Client: What is the target, and where does the antibody sit on it?

Consultant: It is the KH domain of K homology domain-containing protein 4 from Mycosarcoma maydis. The site spans a helical face, a neighbouring strand and nearby loops.

Client: Here are the sequences, numbered sequentially along each chain rather than by an antibody scheme.

Target: FEVRFQIELANEHREFISGKKNGKVNKVMKQCGVRIKFETFNDYNFLIDVSGNDRNGVLQGLGLLQEELP

Starting Fv: VH: EVQLVQSGAEVKKPGESLKISCKGSGYGLTVVPMGWVRQMPGKGLEWMGDIIMVFNIITYSEKFKVQVTISADKSISTAYLQWSSLKASDTAMYYCARNMLLEETKKPVGIAYWGQGTLVTVSS VL: DIVMTQTPLSLSVTPGQPASISCRSSQSLVAVNGDNYLHWYLQKPGQSPQLLIYKASTRASGVPDRFSGSGSGTDFTLKISRVEAEDVGVYYCSQNFSLSETFGQGTKVEIK

This is the structural model for those sequences.
């Protein structure tokens, strides 16, 4: 993929964003045509890697993930 | 309704620092980038980089990557462009720019909103 | 970076006559959904740029229908069916397909 953004979020947000069995994140990947990976970072934060072929699809994916934050 | 209001013109000497600002209003905090575009006297438009304030994701043009710093204060919807040491070649108009958000897809597309510009003049 | 090349760089037009500006990108601007992330701007003398056409062919709000955009992939065209005095300025194409947005060199349109 040509475009990749990585964001760092507090660990308490992980389940809200991923949904049960990654259901929410899988919908976002399919809807926006992007790949989303969660990575463990430290005791406080985790990383989300969002990648795709064009910038606007990746930004759309980030926007949908933002809607899942409290 | 969307408005981008930039800080006023600056006259500086080589070697001085400078931080200019762009305050946005009329929209909520989203993943839509707030960018900076340079226009040197008599020249075309050059994209310098942008920031996604909600996630503090900063993207630079390779040309400007080590020359400027882009930052924001999302609590006041304000983006900044900053030089640690100005050169005469930094003399230019600087525009802040915000992409249009398509209502139906929530995708940012072309740059529909432009600030009024901040003229920076750097001379001895 | 994706290089955007405009032709011509300068255009002198008799009022009421058509004008055509070409924009070529160094790589395809077509997204998976078929959209072309190619946009056109006009900068009138002394003003900030304004968006004319987005996604190659869609007119921005308030833009007269004498402006039209066409093309796909790497070759794009902006046409003005009948040039008016208020159309004077510099026209830019741009892409936001990649991480770095880039502009063409600009095409200066003048009335003769």
């Amino acid at each position: 993929f040509e475009v990749r953004f990585q964001i760092e979020l507090a660990n308490e947000h992980r389940e809200f964003i991923s949904g049960k069995k990654n259901g929410k994140v899988n919908k976002v990947m399919k809807q926006c045509g992007v790949r989303i990976k969660f990575e463990t970072f430290n005791d406080y934060n985790f990383l989300i890697d969002v990648s795709g072929n064009d910038r606007n699809g990746v930004l759309q994916g980030l926007g949908l993930l933002q809607e899942e934050l409290p | 309704e969307v408005q981008l209001v930039q800080s006023g013109a600056e006259v500086k000497k080589p070697g001085e620092s400078l931080k200019i600002s762009c305050k946005g209003s009329g929209y909520g905090l989203t993943v839509v980038p707030m960018g900076w575009v340079r226009q040197m006297p008599g020249k075309g438009l050059e994209w310098m980089g942008d920031i996604i304030m909600v996630f503090n994701i900063i993207t630079y043009s390779e040309k400007f990557k080590v020359q400027v710093t882009i930052s924001a204060d999302k609590s006041i919807s304000t983006a900044y462009l900053q030089w640690s040491s100005l050169k005469a070649s930094d003399t230019a108009m600087y525009y802040c720019a915000r992409n249009m958000l398509l209502e139906e897809t929530k995708k940012p597309v072309g740059i529909a909103y432009w600030g009024q510009g901040t003229l920076v003049t750097v001379s001895s | 970076d994706i290089v955007m090349t405009q032709t011509p760089l300068s255009l002198s037009v008799t009022p009421g006559q058509p004008a055509s500006i070409s924009c070529r990108s160094s790589q395809s601007l077509v997204a998976v959904n078929g959209d072309n992330y190619l946009h056109w701007y006009l900068q009138k003398p002394g003003q900030s740029p304004q968006l004319l056409i987005y996604k190659a062919s869609t007119r921005a709000s308030g833009v007269p229908d004498r402006f039209s955009g066409s093309g796909s992939g790497t070759d794009f065209t902006l046409k003005i069916s009948r040039v008016e005095a208020e159309d004077v300025g510099v026209y830019y194409c741009s892409q936001n397909f990649s991480l770095s947005e880039t502009f063409g060199q600009g095409t200066k349109v003048e009335i003769k």

How are the mutants judged?

Consultant: The structures, and whether a mutation strengthens, weakens or preserves binding, are computed rather than measured. Each mutant is built on the best design so far and compared with it.

Client: What happens with heavy Phe55Val and heavy Val109Lys together?

Consultant: Predicted binding is greatly reduced. Heavy Phe55, in CDR-H2, lies against target Ile7, Leu62 and Gln66, while heavy Val109 in CDR-H3 only grazes target Asn56. Valine may be too short to cover that largely hydrophobic patch, but the mutant has no reliable pose, and the two effects cannot be separated.

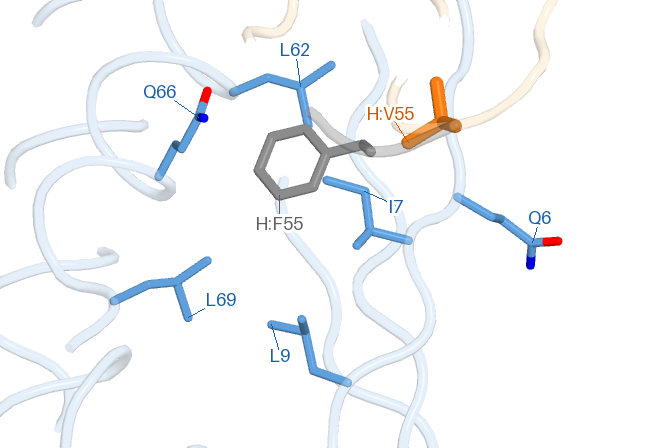
Heavy Phe55Val near target Ile7, Leu62 and Gln66, with the old side chain gray, the new one orange and target residues blue. Throughout, dashed lines are the polar contacts of just the one model drawn; only those that persist from model to model count as bonds in the text.

Client: And heavy Val31Phe with light Ser98Trp?

Consultant: The modelled interaction gets much weaker. Heavy Val31 in CDR-H1 rests on target Leu62 and Gly63, and light Ser98 in CDR-L3 skims target Arg55. Either new aromatic ring could crowd the helix, though the mutant's placement is too uncertain to tell.

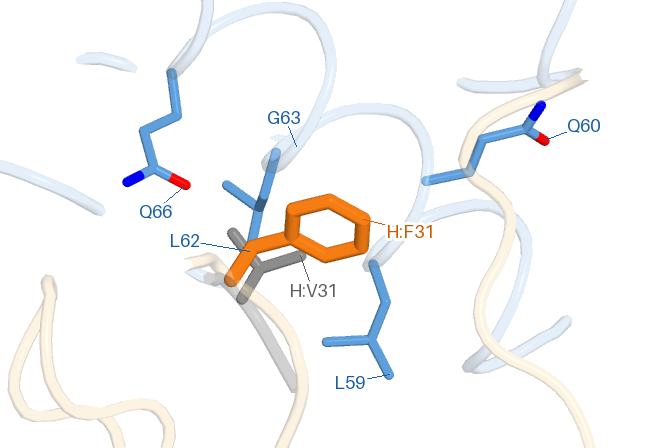
Heavy Val31Phe beside target Leu59, Leu62 and Gly63.

Client: What about heavy Asp50Gln?

Consultant: Predicted affinity is far lower. Heavy Asp50 in CDR-H2 forms a salt bridge with target Arg55. Glutamine's contacts are uncertain, but it is longer and neutral, so losing the charge pair is the likely cost.

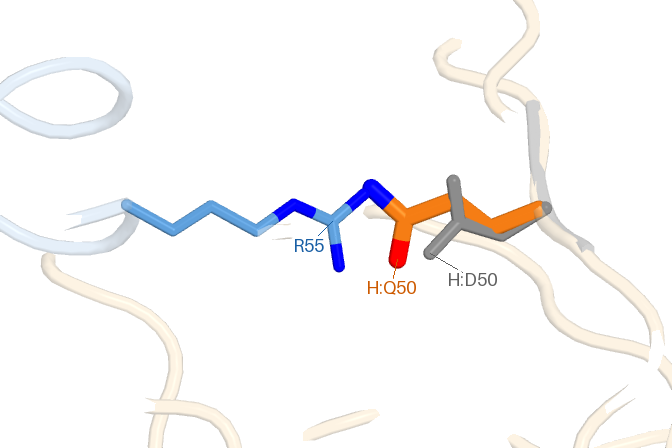
Heavy Asp50Gln near target Arg55, with the mutant overlaid on the earlier design's pose.

Client: How does heavy Phe55Asn fare?

Consultant: It is inferior by the score. No dependable pose emerges, but a small polar amide is presumably a poor substitute for a ring against target Ile7 and Leu62.

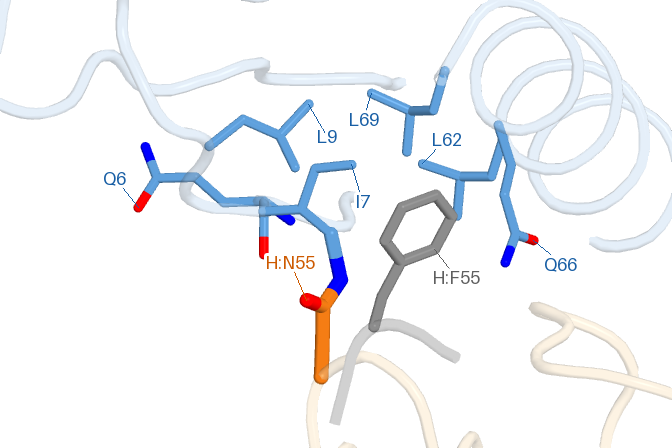
Heavy Phe55Asn among target Ile7, Leu62 and Gln66.

Client: What does heavy Pro33Tyr do?

Consultant: It sharply reduces predicted binding. Heavy Pro33 in CDR-H1 sits against target Leu59. Tyrosine may be too bulky there, or the loop may need proline's rigidity; without a trustworthy pose, both remain possible.

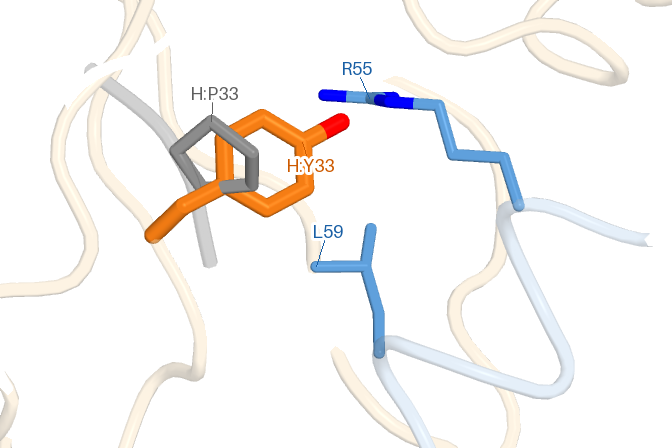
Heavy Pro33Tyr next to target Arg55 and Leu59.

Client: And light Phe97Trp?

Consultant: Predicted affinity is lower. Light Phe97 in CDR-L3 leans on target Asp54, and its backbone hydrogen-bonds to that of target Arg55. A larger ring might disturb this close approach, although the mutant cannot be placed with confidence.

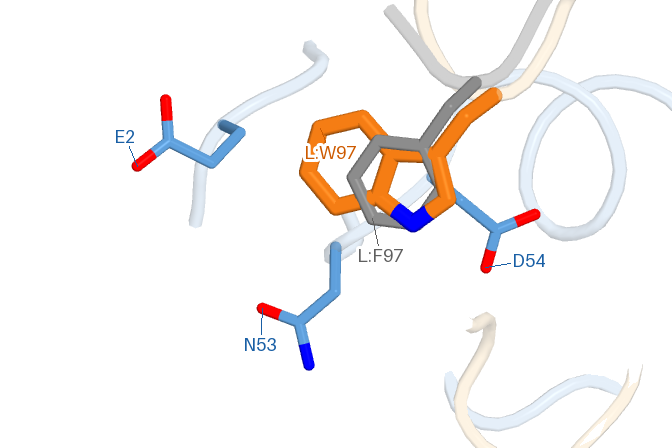
Light Phe97Trp near target Glu2, Asn53 and Asp54, with the mutant overlaid on the earlier design's pose.

Client: What comes of light Tyr37Thr?

Consultant: The modelled interaction gets much stronger, and this becomes the best design so far. In CDR-L1, the tyrosine presses on target Asn56, which threonine hardly reaches. The backbone of light Val32 gains a hydrogen bond to target Asp54, while that of light Asn96 loses one to target Asn56. Removing bulk plausibly lets CDR-L1 settle more comfortably against the target.

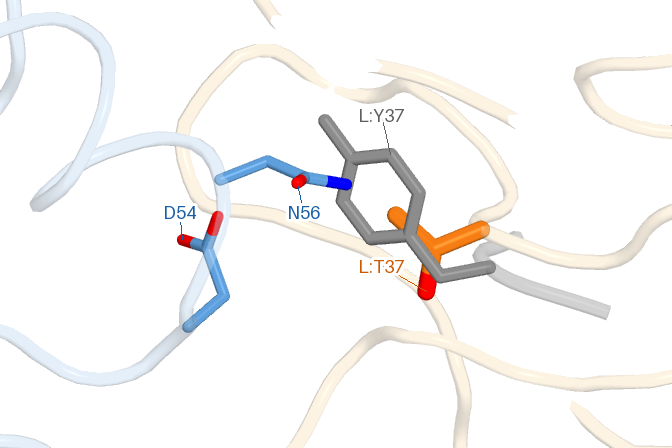
Light Tyr37Thr beside target Asp54 and Asn56.

Client: How about heavy Phe55Leu?

Consultant: Predicted binding is reduced. The phenylalanine now touches target Ile7, Leu62 and Leu69. Leucine keeps the first two but misses Leu69, although heavy Val31 picks up target Leu59. Alongside the valine and asparagine mutants, this suggests that the patch needs the ring's reach as well as hydrophobicity.

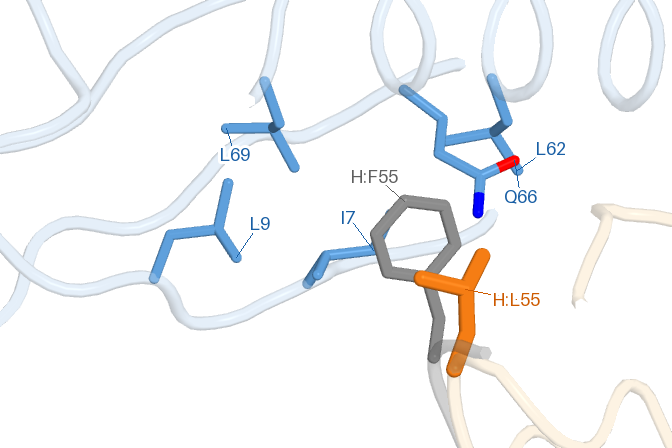
Heavy Phe55Leu among target Ile7, Leu62 and Leu69.

Client: What about heavy Glu104Asp with light Val32Tyr?

Consultant: Predicted affinity is higher, and both are carried forward. In CDR-L1, light Tyr32 keeps the backbone hydrogen bond to target Asp54, adds one to the backbone of target Lys30, and lies across target Gln31, Cys32 and Gly33. Heavy position 104, in CDR-H3, makes no lasting contact with either side chain. The tyrosine offers the more visible explanation, but this pair does not isolate it.

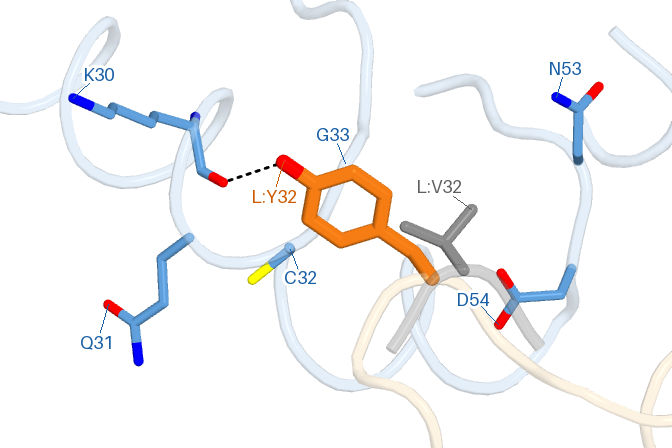
Light Val32Tyr with target Lys30, Gln31, Cys32, Gly33 and Asp54.

Client: And heavy Val54Leu?

Consultant: Predicted binding is essentially unchanged, so valine stays. Either side chain at this CDR-H2 position meets target Gln66. Heavy Lys107 gains contact with target Asn56, while heavy Leu29 loses its backbone hydrogen bond to target Gln66, and heavy Val31 and Phe55 lose contact with target Gln66 and Leu69, respectively. The interface seems to absorb the extra carbon by shifting.

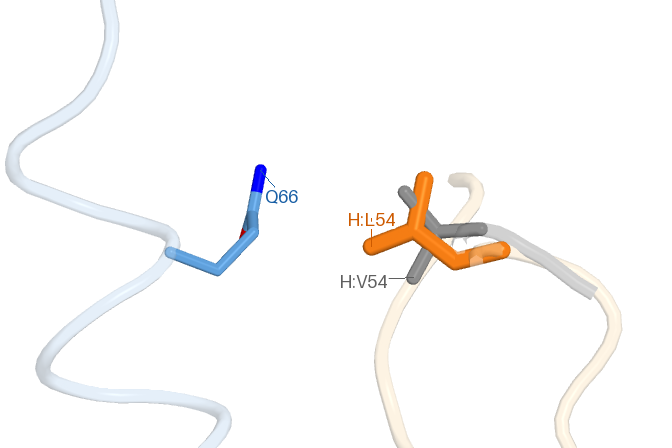
Heavy Val54Leu beside target Gln66.

Client: What happens with light Thr37Tyr and light Phe97Ile?

Consultant: That mutant is far inferior by the score and is set aside. Light position 37 touches target Asn56 before and after, and light Ile97 keeps the phenylalanine's contacts with target Asp54 and Arg55. Elsewhere, light Tyr32 loses its hydrogen bond to target Lys30, and heavy Val31 and Phe55 part from target Gln66 and Leu69. Given the earlier result at light position 37, the returning tyrosine is the likelier cause.

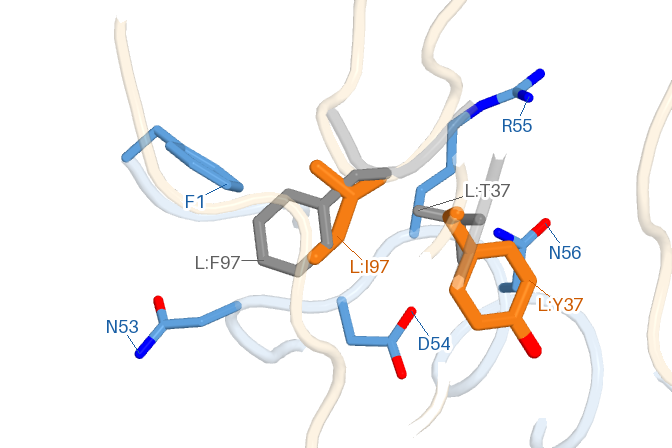
Light Phe97Ile and light Thr37Tyr near target Phe1, Asp54, Arg55 and Asn56.

Client: How do heavy Lys106His and heavy Pro108Leu fare?

Consultant: The modelled interaction stays about as strong, and neither CDR-H3 mutation is kept. Histidine covers target Gln60, Gly63, Leu64 and Glu67 as lysine does, but the salt bridge to Glu67 becomes a hydrogen bond. Leucine keeps target Asn56 and adds Leu59, while light Asn96 loses a hydrogen bond to target Asn56. The gains and losses may cancel.

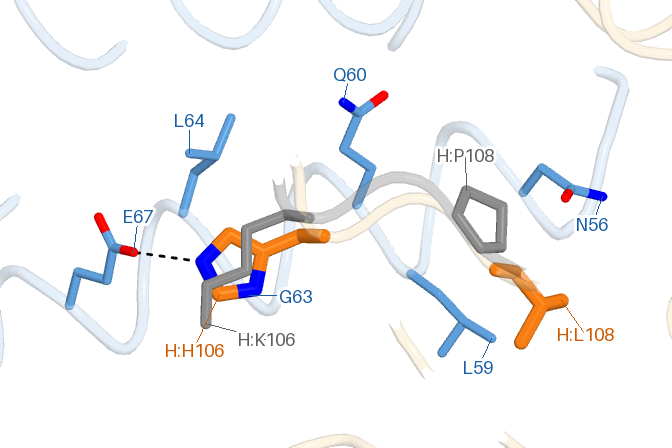
Heavy Lys106His and heavy Pro108Leu along target Asn56, Leu59, Gln60 and Glu67.

Client: And light Phe97Ile alone?

Consultant: Predicted binding is improved, making this the best design so far. Isoleucine retains the contact with target Asp54 and the backbone bond to target Arg55, and it reaches target Phe1, as does light Ile2 in the framework. Heavy Lys107 gains a salt bridge to target Asp54 and contact with target Asn56. In exchange, light Tyr32 loses both hydrogen bonds and heavy Val31 leaves target Gln66.

A compact hydrophobic side chain apparently fits better here, consistent with the tryptophan result. This also points to light Thr37Tyr as the liability in the earlier pair.

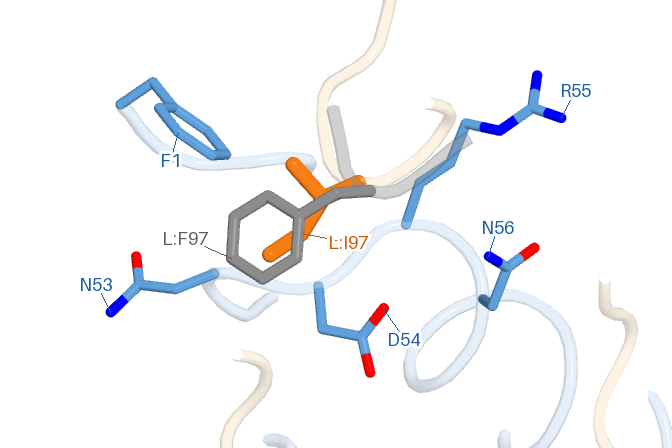
Light Phe97Ile beside target Phe1, Asp54 and Arg55.

Client: What does light Tyr32Ser do?

Consultant: It leaves predicted affinity about level, so tyrosine remains. By now the ring rests only on target Gly33. Serine just brushes target Cys32 and Gly33, and heavy Asn99 gains a hydrogen bond to target Arg55. The ring appears dispensable in this setting.

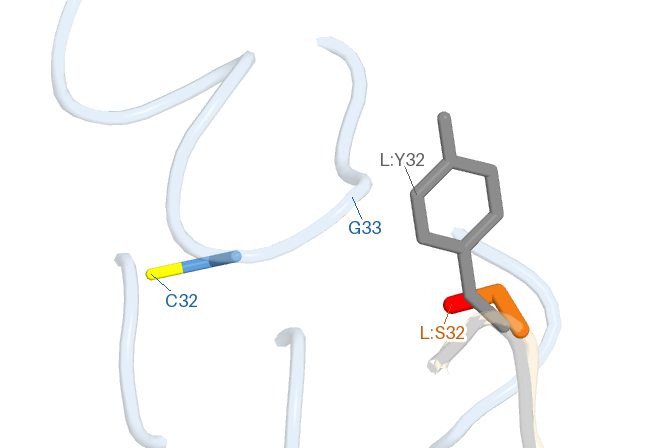
Light Val32's replacement, mutated as Tyr32Ser, near target Cys32 and Gly33.

Client: And heavy Val109Tyr?

Consultant: Predicted binding is practically unchanged, and valine is retained. Both side chains only graze target Asn56, so the added bulk probably lies away from the interface.

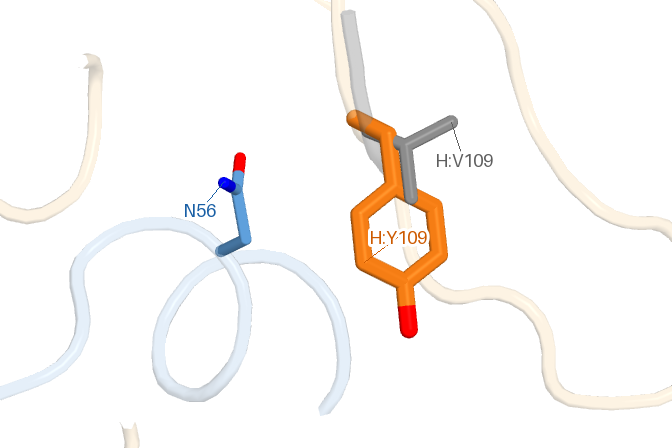
Heavy Val109Tyr near target Asn56.

Client: Which design is best overall?

Consultant: The one carrying light Tyr37Thr, light Val32Tyr, light Phe97Ile and heavy Glu104Asp. Its predicted binding is greatly improved over the start, and its interface is modelled with confidence.

Its sequence: VH: EVQLVQSGAEVKKPGESLKISCKGSGYGLTVVPMGWVRQMPGKGLEWMGDIIMVFNIITYSEKFKVQVTISADKSISTAYLQWSSLKASDTAMYYCARNMLLEDTKKPVGIAYWGQGTLVTVSS VL: DIVMTQTPLSLSVTPGQPASISCRSSQSLVAYNGDNTLHWYLQKPGQSPQLLIYKASTRASGVPDRFSGSGSGTDFTLKISRVEAEDVGVYYCSQNISLSETFGQGTKVEIK

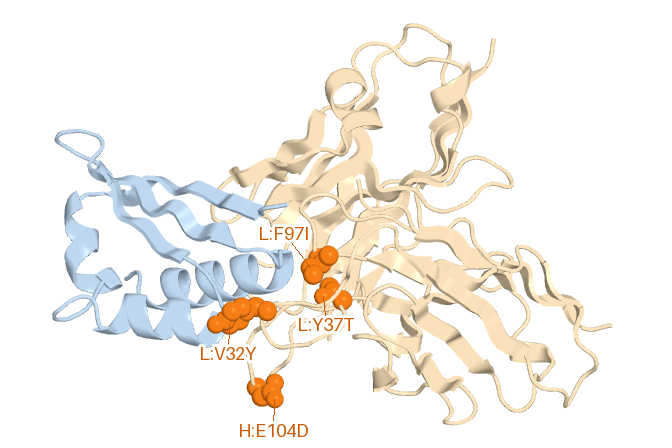
The final complex, with the target pale blue, the binder pale orange and side chains that differ from the start as orange spheres.

Client: So what does this target want from a binder?

Consultant: On the heavy chain, the predictions favor an acidic side chain at 50 facing target Arg55, and phenylalanine at 55 over the patch around target Ile7. Compact residues suit the helix: proline at heavy 33 and, less certainly, valine at heavy 31. On the light chain, they favor a small residue such as threonine at 37 beside target Asn56, and isoleucine at 97, against target Phe1 and Asp54 with its backbone bonded to target Arg55.

Heavy 54 and 109, the heavy 106 and 108 pair, and light 32 each tolerate some change. The predictions argue against neutralizing heavy Asp50, shrinking heavy Phe55, or placing large aromatic rings at heavy 33, light 37 or light 97.